User: The target is DNA-directed RNA polymerase subunit beta, possibly just one domain: MPEHHRPIRRPTRSFDNIVGSHDPAEETRIAHATASALLTRVRADDSGESADRLVAFTAEHGIDEIAELWSKAPSRTLPGALWRLYVLQLAIHGDPQTAALLYERGRVELASADAVVAGAPVPADPDELVVLIDAILHGAFRGDFAVALDRAAAFCRVQASGATHVADDYEATEPQRASELTTRALRLSSYAQDLSASAVLWRIDGLV

The starting nanobody, numbered sequentially, is: EVQLVESGGGLVQAGGSLRLSCVASGITSGLVLMAWYRQPPGNERDWVATILGGFGFYADSVKGRFTVSRDNAKNTLYLQMNSLEPEDTATYYCWDVLTDIWGQGTLVTVSS

The two are predicted to dock like this:
């Protein structure tokens, strides 16, 4: 019985006890675990009340500490996708007037070329645009998650096209505003690509 | 129906510690997303800590001093409060975010 005892002067366990919150691999693991736990819990409620409460809560109060954790995750992961949906919701709720302007300008350009955009509701005013983004988020928590990601991606494409056109309008007279809108358009285009890729990954059980 | 009952509040000297408990009834899937808030006398309710999936998130004013945890077998959320300061004096409330149910609160008084 004495042979199975192996005293080890440099055991891996003692290094595993290192106290610290700056390990990028651990932050990624926590981001995934929290995103998965939240999505699983909300989608398990067949009544839909949890999804409604979460959408309403994030619109008013935010989940800033958790969202900051998810902001550090790779863009095409579950926490990365949820963070982009959250940021998009905050942007629309924070300035629905500008969002509606950009949406209207972009939709005219894209409706004939983009089937998802062509089939999307046409909001009449800023309040209807807020309803549209909230409906996309409800779909993410209650319905087909990949469809919700594709709808969010299409929403971002419309906003990016709108920002590009408005930037062109201001280029000669307000070049700093035009530059800010161009930067926004590039960011929205990146979101659209990441959300679409995440939808593909979700369909093949690969959005981790 | 979800009901939340806080306990463990009381009078403590600065530098002391308290452990608050929030016993939940009517929760069948475990304690997934819950929070602690506090309301200082004469002030608005402030966020203290959130637990999601077993991981704690904290307001800057309490980081390193407070720890949120859960025991799903007892349906109990805990707030361990160390190095208490007079500014921590408040009524502390637990909240189940996804059902929007609040406890009645427990008073913590930190004397100088």
């Amino acid at each position: 019985m004495p042979e199975h005892h192996r005293p080890i002067r440099r055991p891996t366990r003692s290094f595993d006890n290192i106290v610290g919150s700056h390990d990028p691999a651990e932050e990624t693991r926590i981001a995934h675990a929290t995103a998965s736990a939240l999505l699983t819990r909300v989608r398990a409620d067949d009544s839909g009340e949890s999804a409604d409460r979460l959408v309403a809560f994030t619109a008013e109060h935010g989940i800033d500490e958790i969202a900051e954790l998810w902001s550090k995750a790779p863009s095409r992961t579950l926490p990365g996708a949820l963070w982009r949906l959250y940021v998009l919701q905050l942007a629309i709720h924070g300035d629905p007037q500008t969002a509606a302007l950009l949406y209207e300008r972009g939709r005219v350009e894209l409706a004939s070329a983009d089937a998802v955009v062509a089939g999307a509701p046409v909001p009449a005013d800023p309040d209807e645009l807020v309803v549209l983004i909230d409906a996309i988020l409800h779909g993410a928590f209650r319905g087909d998650f990949a469809v919700a990601l594709d709808r969010a991606a299409a929403f971002c494409r419309v906003q990016a096209s709108g920002a590009t056109h408005v930037a062109d309008d201001y280029e000669a007279t307000e070049p700093q505003r035009a530059s800010e809108l161009t930067t926004r358009a590039l960011r929205l285009s990146s979101y659209a690509q990441d959300l679409s890729a995440s939808a593909v990954l979700w369909r093949i059980d690969g959005l981790v | 129906e979800v009901q939340l009952v806080e306990s463990g509040g009381g009078l403590v000297q600065a530098g002391g510690s308290l452990r608050l408990s929030c016993v939940a009834s009517g929760i069948t899937s475990g304690l997934v997303l819950m929070a602690w808030y506090r309301q200082p006398p004469g002030n608005e309710r402030d966020w203290v800590a959130t637990i999601l999936g077993g991981f704690g998130f904290y307001a800057d004013s309490v980081k390193g001093r407070f720890t949120v945890s859960r025991d799903n077998a007892k349906n109990t959320l805990y707030l361990q409060m160390n190095s208490l300061e007079p500014e921590d004096t408040a009524t502390y409330y637990c909240w189940d975010v996804l059902t929007d149910i609040w406890g009645q609160g427990t008073l913590v008084t930190v004397s100088s």

Model: All structures and binding effects here are computed, not measured in a laboratory.

User: The binder's Thr99 grazes target Arg53. Does T99V at least match the starting design?

Model: Yes, it is predicted to surpass it, and becomes the running best. Val99 brushes target Arg41 and Arg53, and binder Thr67 gains contact with target Phe15. Valine may suit the arginines' nonpolar stems, though such light contacts explain little.

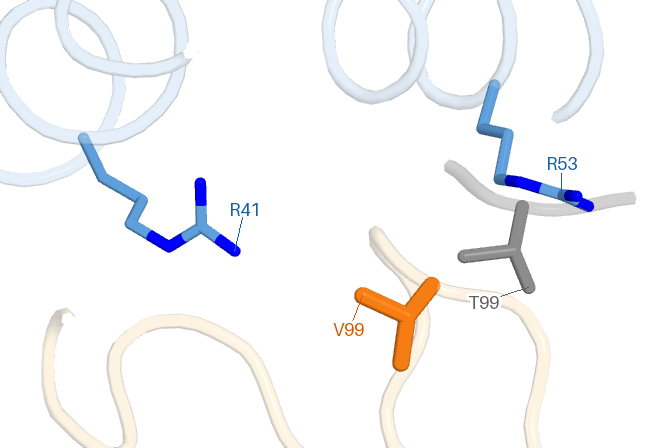
T99V beside target Arg41 and Arg53, with the old side chain gray, the new one orange and target residues blue. Here and below, any dashes link polar atoms that lie close in one sampled model; the discussion ignores those that don't recur across predictions.

User: Binder Gly30 skims target Arg41, while Phe55 rests on target Ile30, Ala33 and Thr34. Briefly: G30A+F55K and binding?

Model: The pair is predicted to impair it severely. No reliable bound arrangement emerges. Burying lysine's charge in that largely nonpolar patch could be costly, but the substitutions aren't separated.

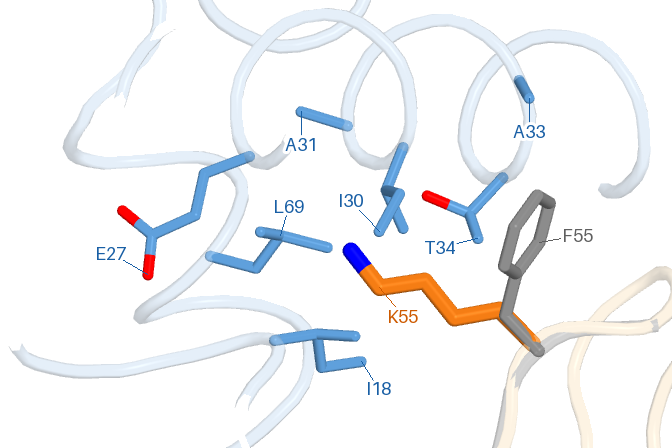
F55K laid onto the earlier pose, near target Ile30, Ala33 and Thr34.

User: Binder Trp95 lies against target Phe57, and Val99 brushes target Arg41 and Arg53. Does W95M+V99W make association less stable?

Model: Yes, far less stable in the model. The binder docks differently, with Met95 finding no consistent partner and Trp99 grazing target Glu26 and Arg29. Lost aromatic packing or added bulk could be responsible.

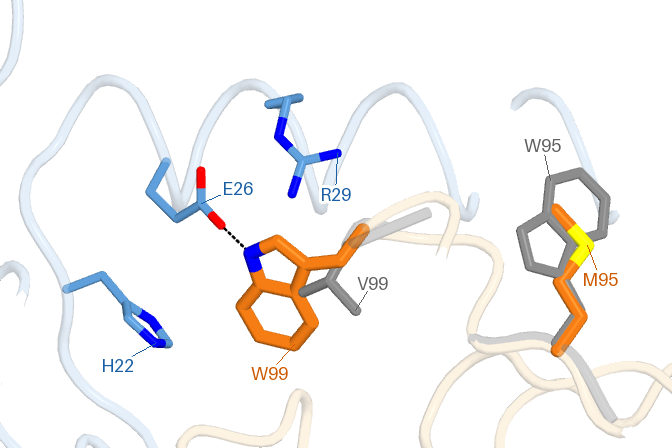
W95M+V99W near target His22, Glu26 and Arg29, with the old binder laid onto the new pose.

User: Binder Gly30 skims target Arg41, and Leu52 nestles against target Thr34, Leu38 and Ile66. How does G30D+L52I affect the bound state?

Model: Its predicted stability is essentially unaltered, so the running best stays. Asp30 only skims Arg41, and Ile52 loses Leu38. Binder Ser29 releases Arg41, while Leu33 and Trp95 pick up target Leu38 and His61, perhaps compensating.

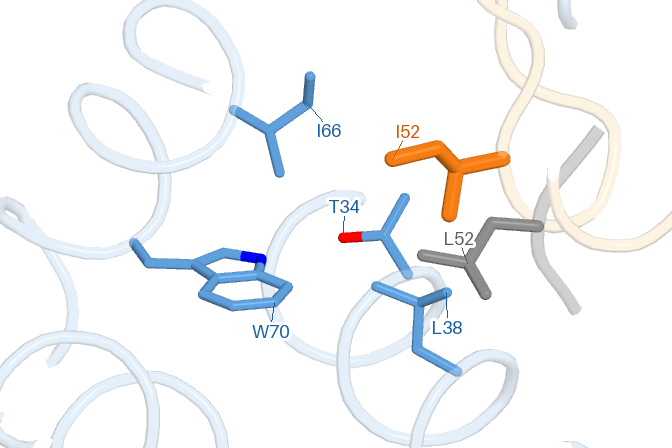
L52I among target Thr34, Leu38, Ile66 and Trp70.

User: Binder Phe57 covers target Thr34, Glu65, Ile66 and Leu69, and Leu98 meets target Arg41, Val42 and Leu54. With F57M+L98N, would binding suffer?

Model: Yes, predicted binding suffers greatly. In a different docking arrangement, Met57 meets target Arg41, while Asn98 touches target Ile30 and makes a backbone hydrogen bond with Arg29. Polar asparagine probably fits leucine's hydrophobic site poorly, though both substitutions may matter.

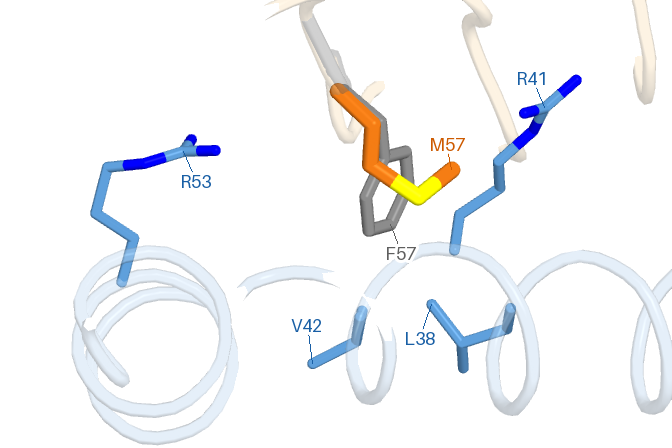
F57M near target Leu38, Arg41, Val42 and Arg53, with the old binder laid onto the new pose.

User: Binder Gly30 skims target Arg41, and Tyr58 has a backbone hydrogen bond with target Glu65. If I introduce G30D+Y58S, what happens to binding?

Model: Predicted binding increases, and both substitutions carry forward. Asp30 forms a salt bridge with Arg41, while Ser58 just grazes Glu65. The binder's Ser29 and Thr67 contacts go. The charge pairing plausibly helps, but it was absent with G30D+L52I, so it seems to depend on context.

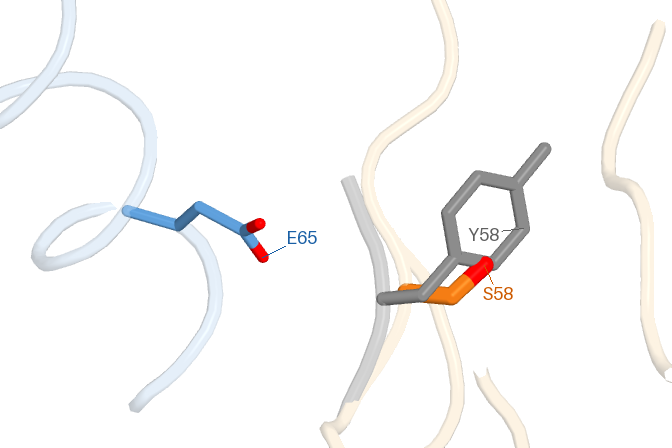
Y58S beside target Glu65, with the old binder laid onto the new pose.

User: Binder Phe57 still covers target Thr34, Glu65, Ile66 and Leu69. Is F57S at least as good as the running best?

Model: Yes, it roughly matches it in the prediction, without replacing it. Ser57 keeps only Glu65, but binder Thr50 settles against the target's Phe57. That adjustment may offset the loss, and the binder's ring appears dispensable here.

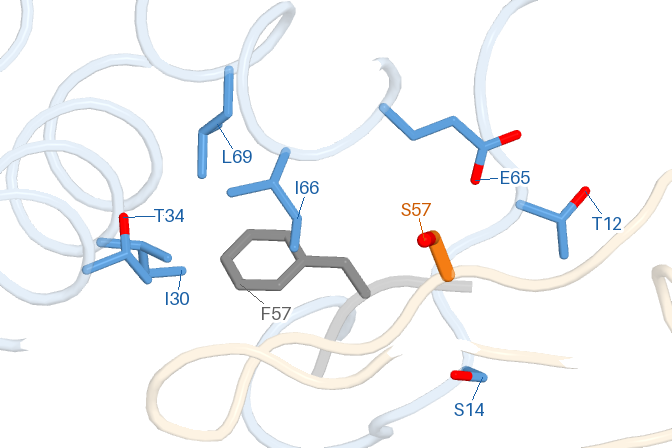
F57S near target Thr34, Glu65, Ile66 and Leu69.

User: Binder Leu52 touches target Thr34, Leu38 and Ile66, and Phe55 touches target Arg29, Ile30, Ala33 and Thr34. Briefly: L52F+F55H and binding?

Model: They are expected to impair it sharply. Phe52 reaches target Trp70 but loses Thr34, and His55 keeps only Ile30. The bulkier residue may displace the loop, or the smaller, more polar histidine may cover its patch poorly.

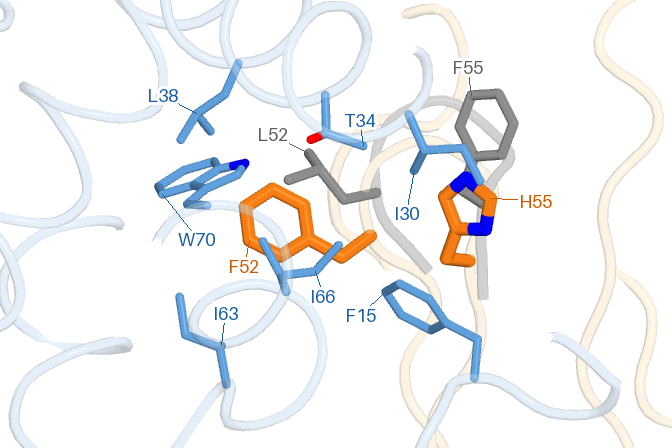
L52F+F55H among target Ile30, Thr34, Leu38, Ile66 and Trp70.

User: Binder Ser58 grazes target Glu65. Leu98 contacts target Arg41 and Val42, with backbone hydrogen bonds to Ser50 and Arg53. Does S58R+L98Q make association less stable?

Model: Yes, predicted association is much less stable. The binder cannot be placed with confidence. A polar replacement for Leu98 is again suspect, although Arg58 could contribute.

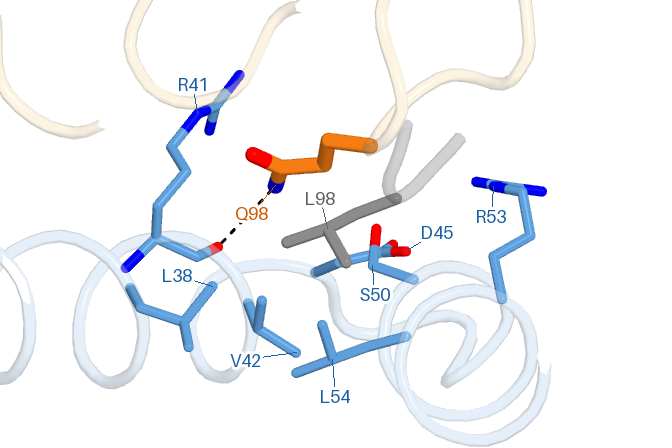
L98Q near target Arg41, Val42, Ser50, Arg53 and Leu54.

User: Binder Thr50 lightly touches target Phe57 and Ile66, and Phe55 rests on target Arg29, Ile30, Ala33 and Thr34. How would you characterise the impact of T50L+F55Y?

Model: The modelled bound state is stabilised, making this the running best. Leu50 presses against Ile66, Tyr55 keeps all but Arg29, and binder Asp30 sits closer against target Arg41. Binder Leu33 leaves target Phe57. Leucine probably fills hydrophobic space while tyrosine preserves the aromatic cover, though neither is isolated.

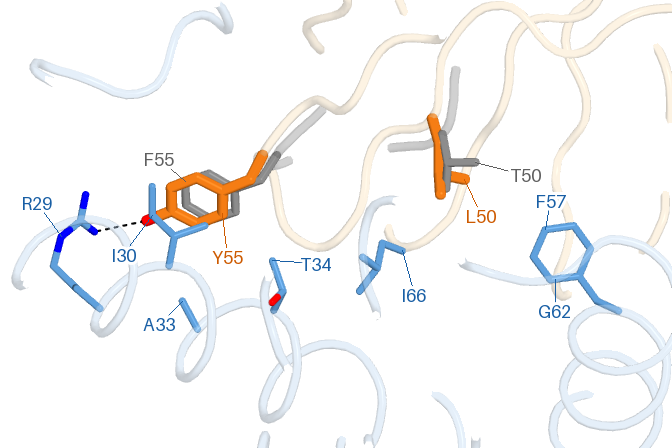
T50L+F55Y among target Ile30, Ala33, Thr34, Phe57 and Ile66.

User: Binder Asp30 pairs with target Arg41, and Phe57 covers target Thr34, Glu65, Ile66 and Leu69. With D30G+F57I, would binding suffer?

Model: Yes, it is predicted to suffer. Gly30 cannot make the salt bridge, Ile57 keeps only Glu65 and Ile66, and binder Trp47 loses Glu65. Since F57S was tolerated earlier, the missing charge is the likelier cause, though that is an inference.

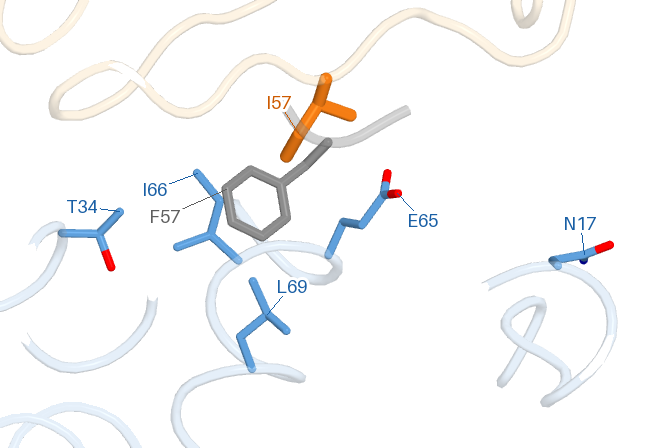
F57I near target Thr34, Glu65, Ile66 and Leu69.

User: Binder Trp95 lies against target Phe57. Leu98 contacts target Arg41, Val42 and Leu54, with a backbone hydrogen bond to Arg53. What happens with W95V+L98S?

Model: Computed binding decreases steeply. Val95 has no lasting contact, and Ser98 only hydrogen-bonds to Arg41. Binder Tyr37 reaches target Phe57, but that apparently cannot make up for shrinking both hydrophobic side chains.

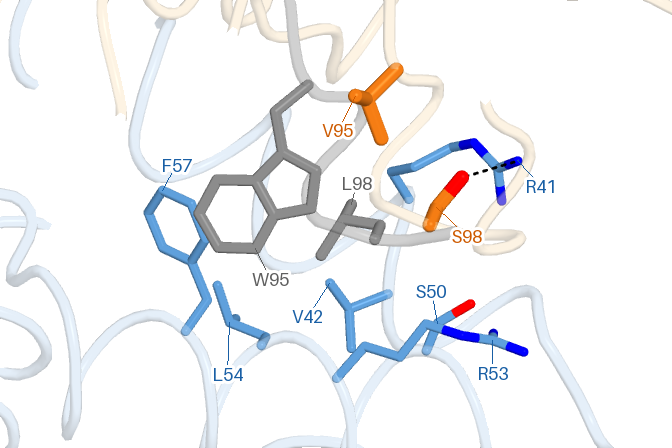
W95V+L98S near target Arg41, Val42, Leu54 and Phe57.

User: Binder Gly53 grazes target Ala37, and Asp100 grazes target Arg53. Does G53S+D100G at least equal the running best?

Model: Yes, it is predicted to surpass it, and takes its place. Both new residues still touch only lightly. However, binder Leu33 and Leu50 now meet target Phe57, and Val99 gains a backbone hydrogen bond with target Arg53, while Tyr37 loses its bond to target His61. The benefit seems indirect, perhaps from glycine letting the CDR3 loop settle.

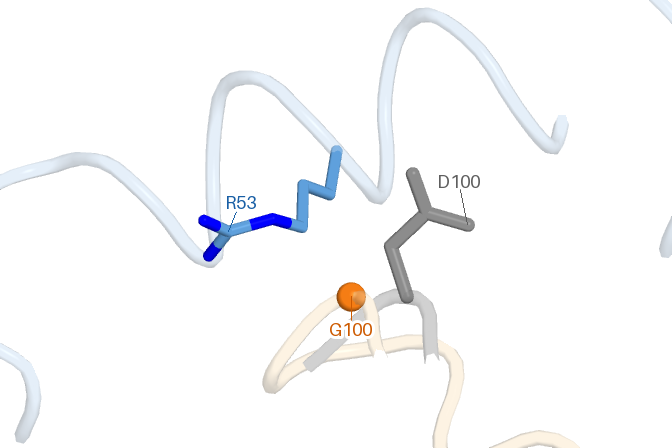
D100G beside target Arg53.

User: Binder Phe57 contacts target Glu65, Ile66 and Leu69, and Val97 contacts the target's Phe57. Briefly: F57D+V97L and binding?

Model: The prediction is that they impair it badly. Asp57 hydrogen-bonds to Glu65's backbone but sits near its negative charge. Leu97 additionally reaches target Arg53 and Leu54, yet the Asp30 salt bridge breaks. Charge repulsion could explain why aspartate fares unlike serine, but the larger Leu97 may also dislodge the binder.

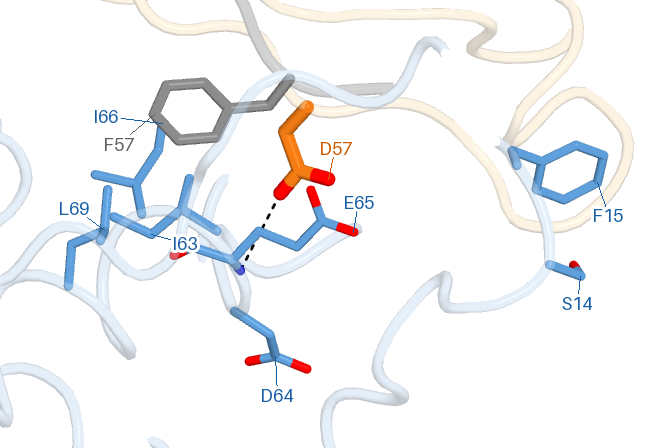
F57D near target Asp64, Glu65, Ile66 and Leu69.

User: Binder Ser53 grazes target Ala37. Leu98 contacts target Arg41, Val42 and Leu54, with backbone hydrogen bonds to Ser50 and Arg53. Does S53F+L98S make association less stable?

Model: Yes, far less stable by prediction. Phe53 lies against target Ala33 and Ala37, while binder Leu52 loses target Ile66. Ser98 keeps the backbone bonds and hydrogen-bonds to Arg41, but gives up Val42 and Leu54. Polar contacts seemingly cannot replace that packing, though Phe53's bulk may contribute.

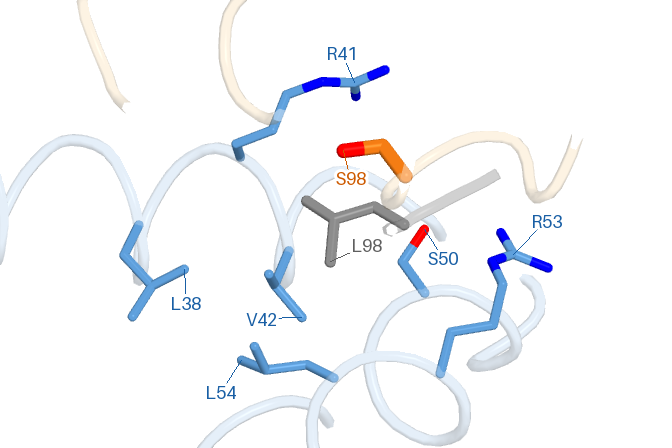
L98S near target Arg41, Val42, Ser50, Arg53 and Leu54.

User: Which design is best overall?

Model: The one carrying G30D+T50L+G53S+F55Y+Y58S+T99V+D100G, predicted to bind far better than the start, with a confidently modelled interface: EVQLVESGGGLVQAGGSLRLSCVASGITSDLVLMAWYRQPPGNERDWVALILSGYGFSADSVKGRFTVSRDNAKNTLYLQMNSLEPEDTATYYCWDVLVGIWGQGTLVTVSS

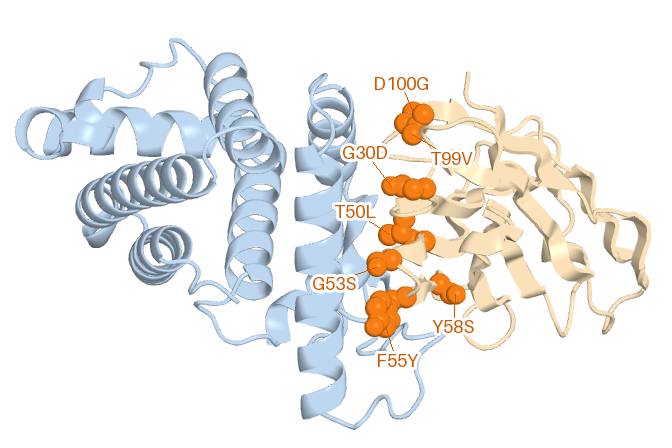
The final complex, with the target pale blue, the binder pale orange and side chains that differ from the start as orange spheres.

User: What does this target want from a binder?

Model: The predictions favor hydrophobic cover for its helices, with a complementary charge alongside. Binder Leu98 suits target Arg41, Val42 and Leu54, and every variant with a polar residue there fares far worse. Aliphatic residues at binder positions 50 and 52 suit the area around target Ile66, and phenylalanine or tyrosine at 55 suits target Ile30, Ala33 and Thr34. Binder Leu33, Leu50 and Val97 surround target Phe57. Binder Asp30 pairs with target Arg41, and the CDR3 backbone bonds with target Ser50 and Arg53.

They also favor keeping binder Trp95 and avoiding lysine or histidine at 55, extra bulk at 52, 53 or 99, and an acid at 57, which otherwise tolerates serine. These cautions all come from paired substitutions, so each individual preference remains an inference.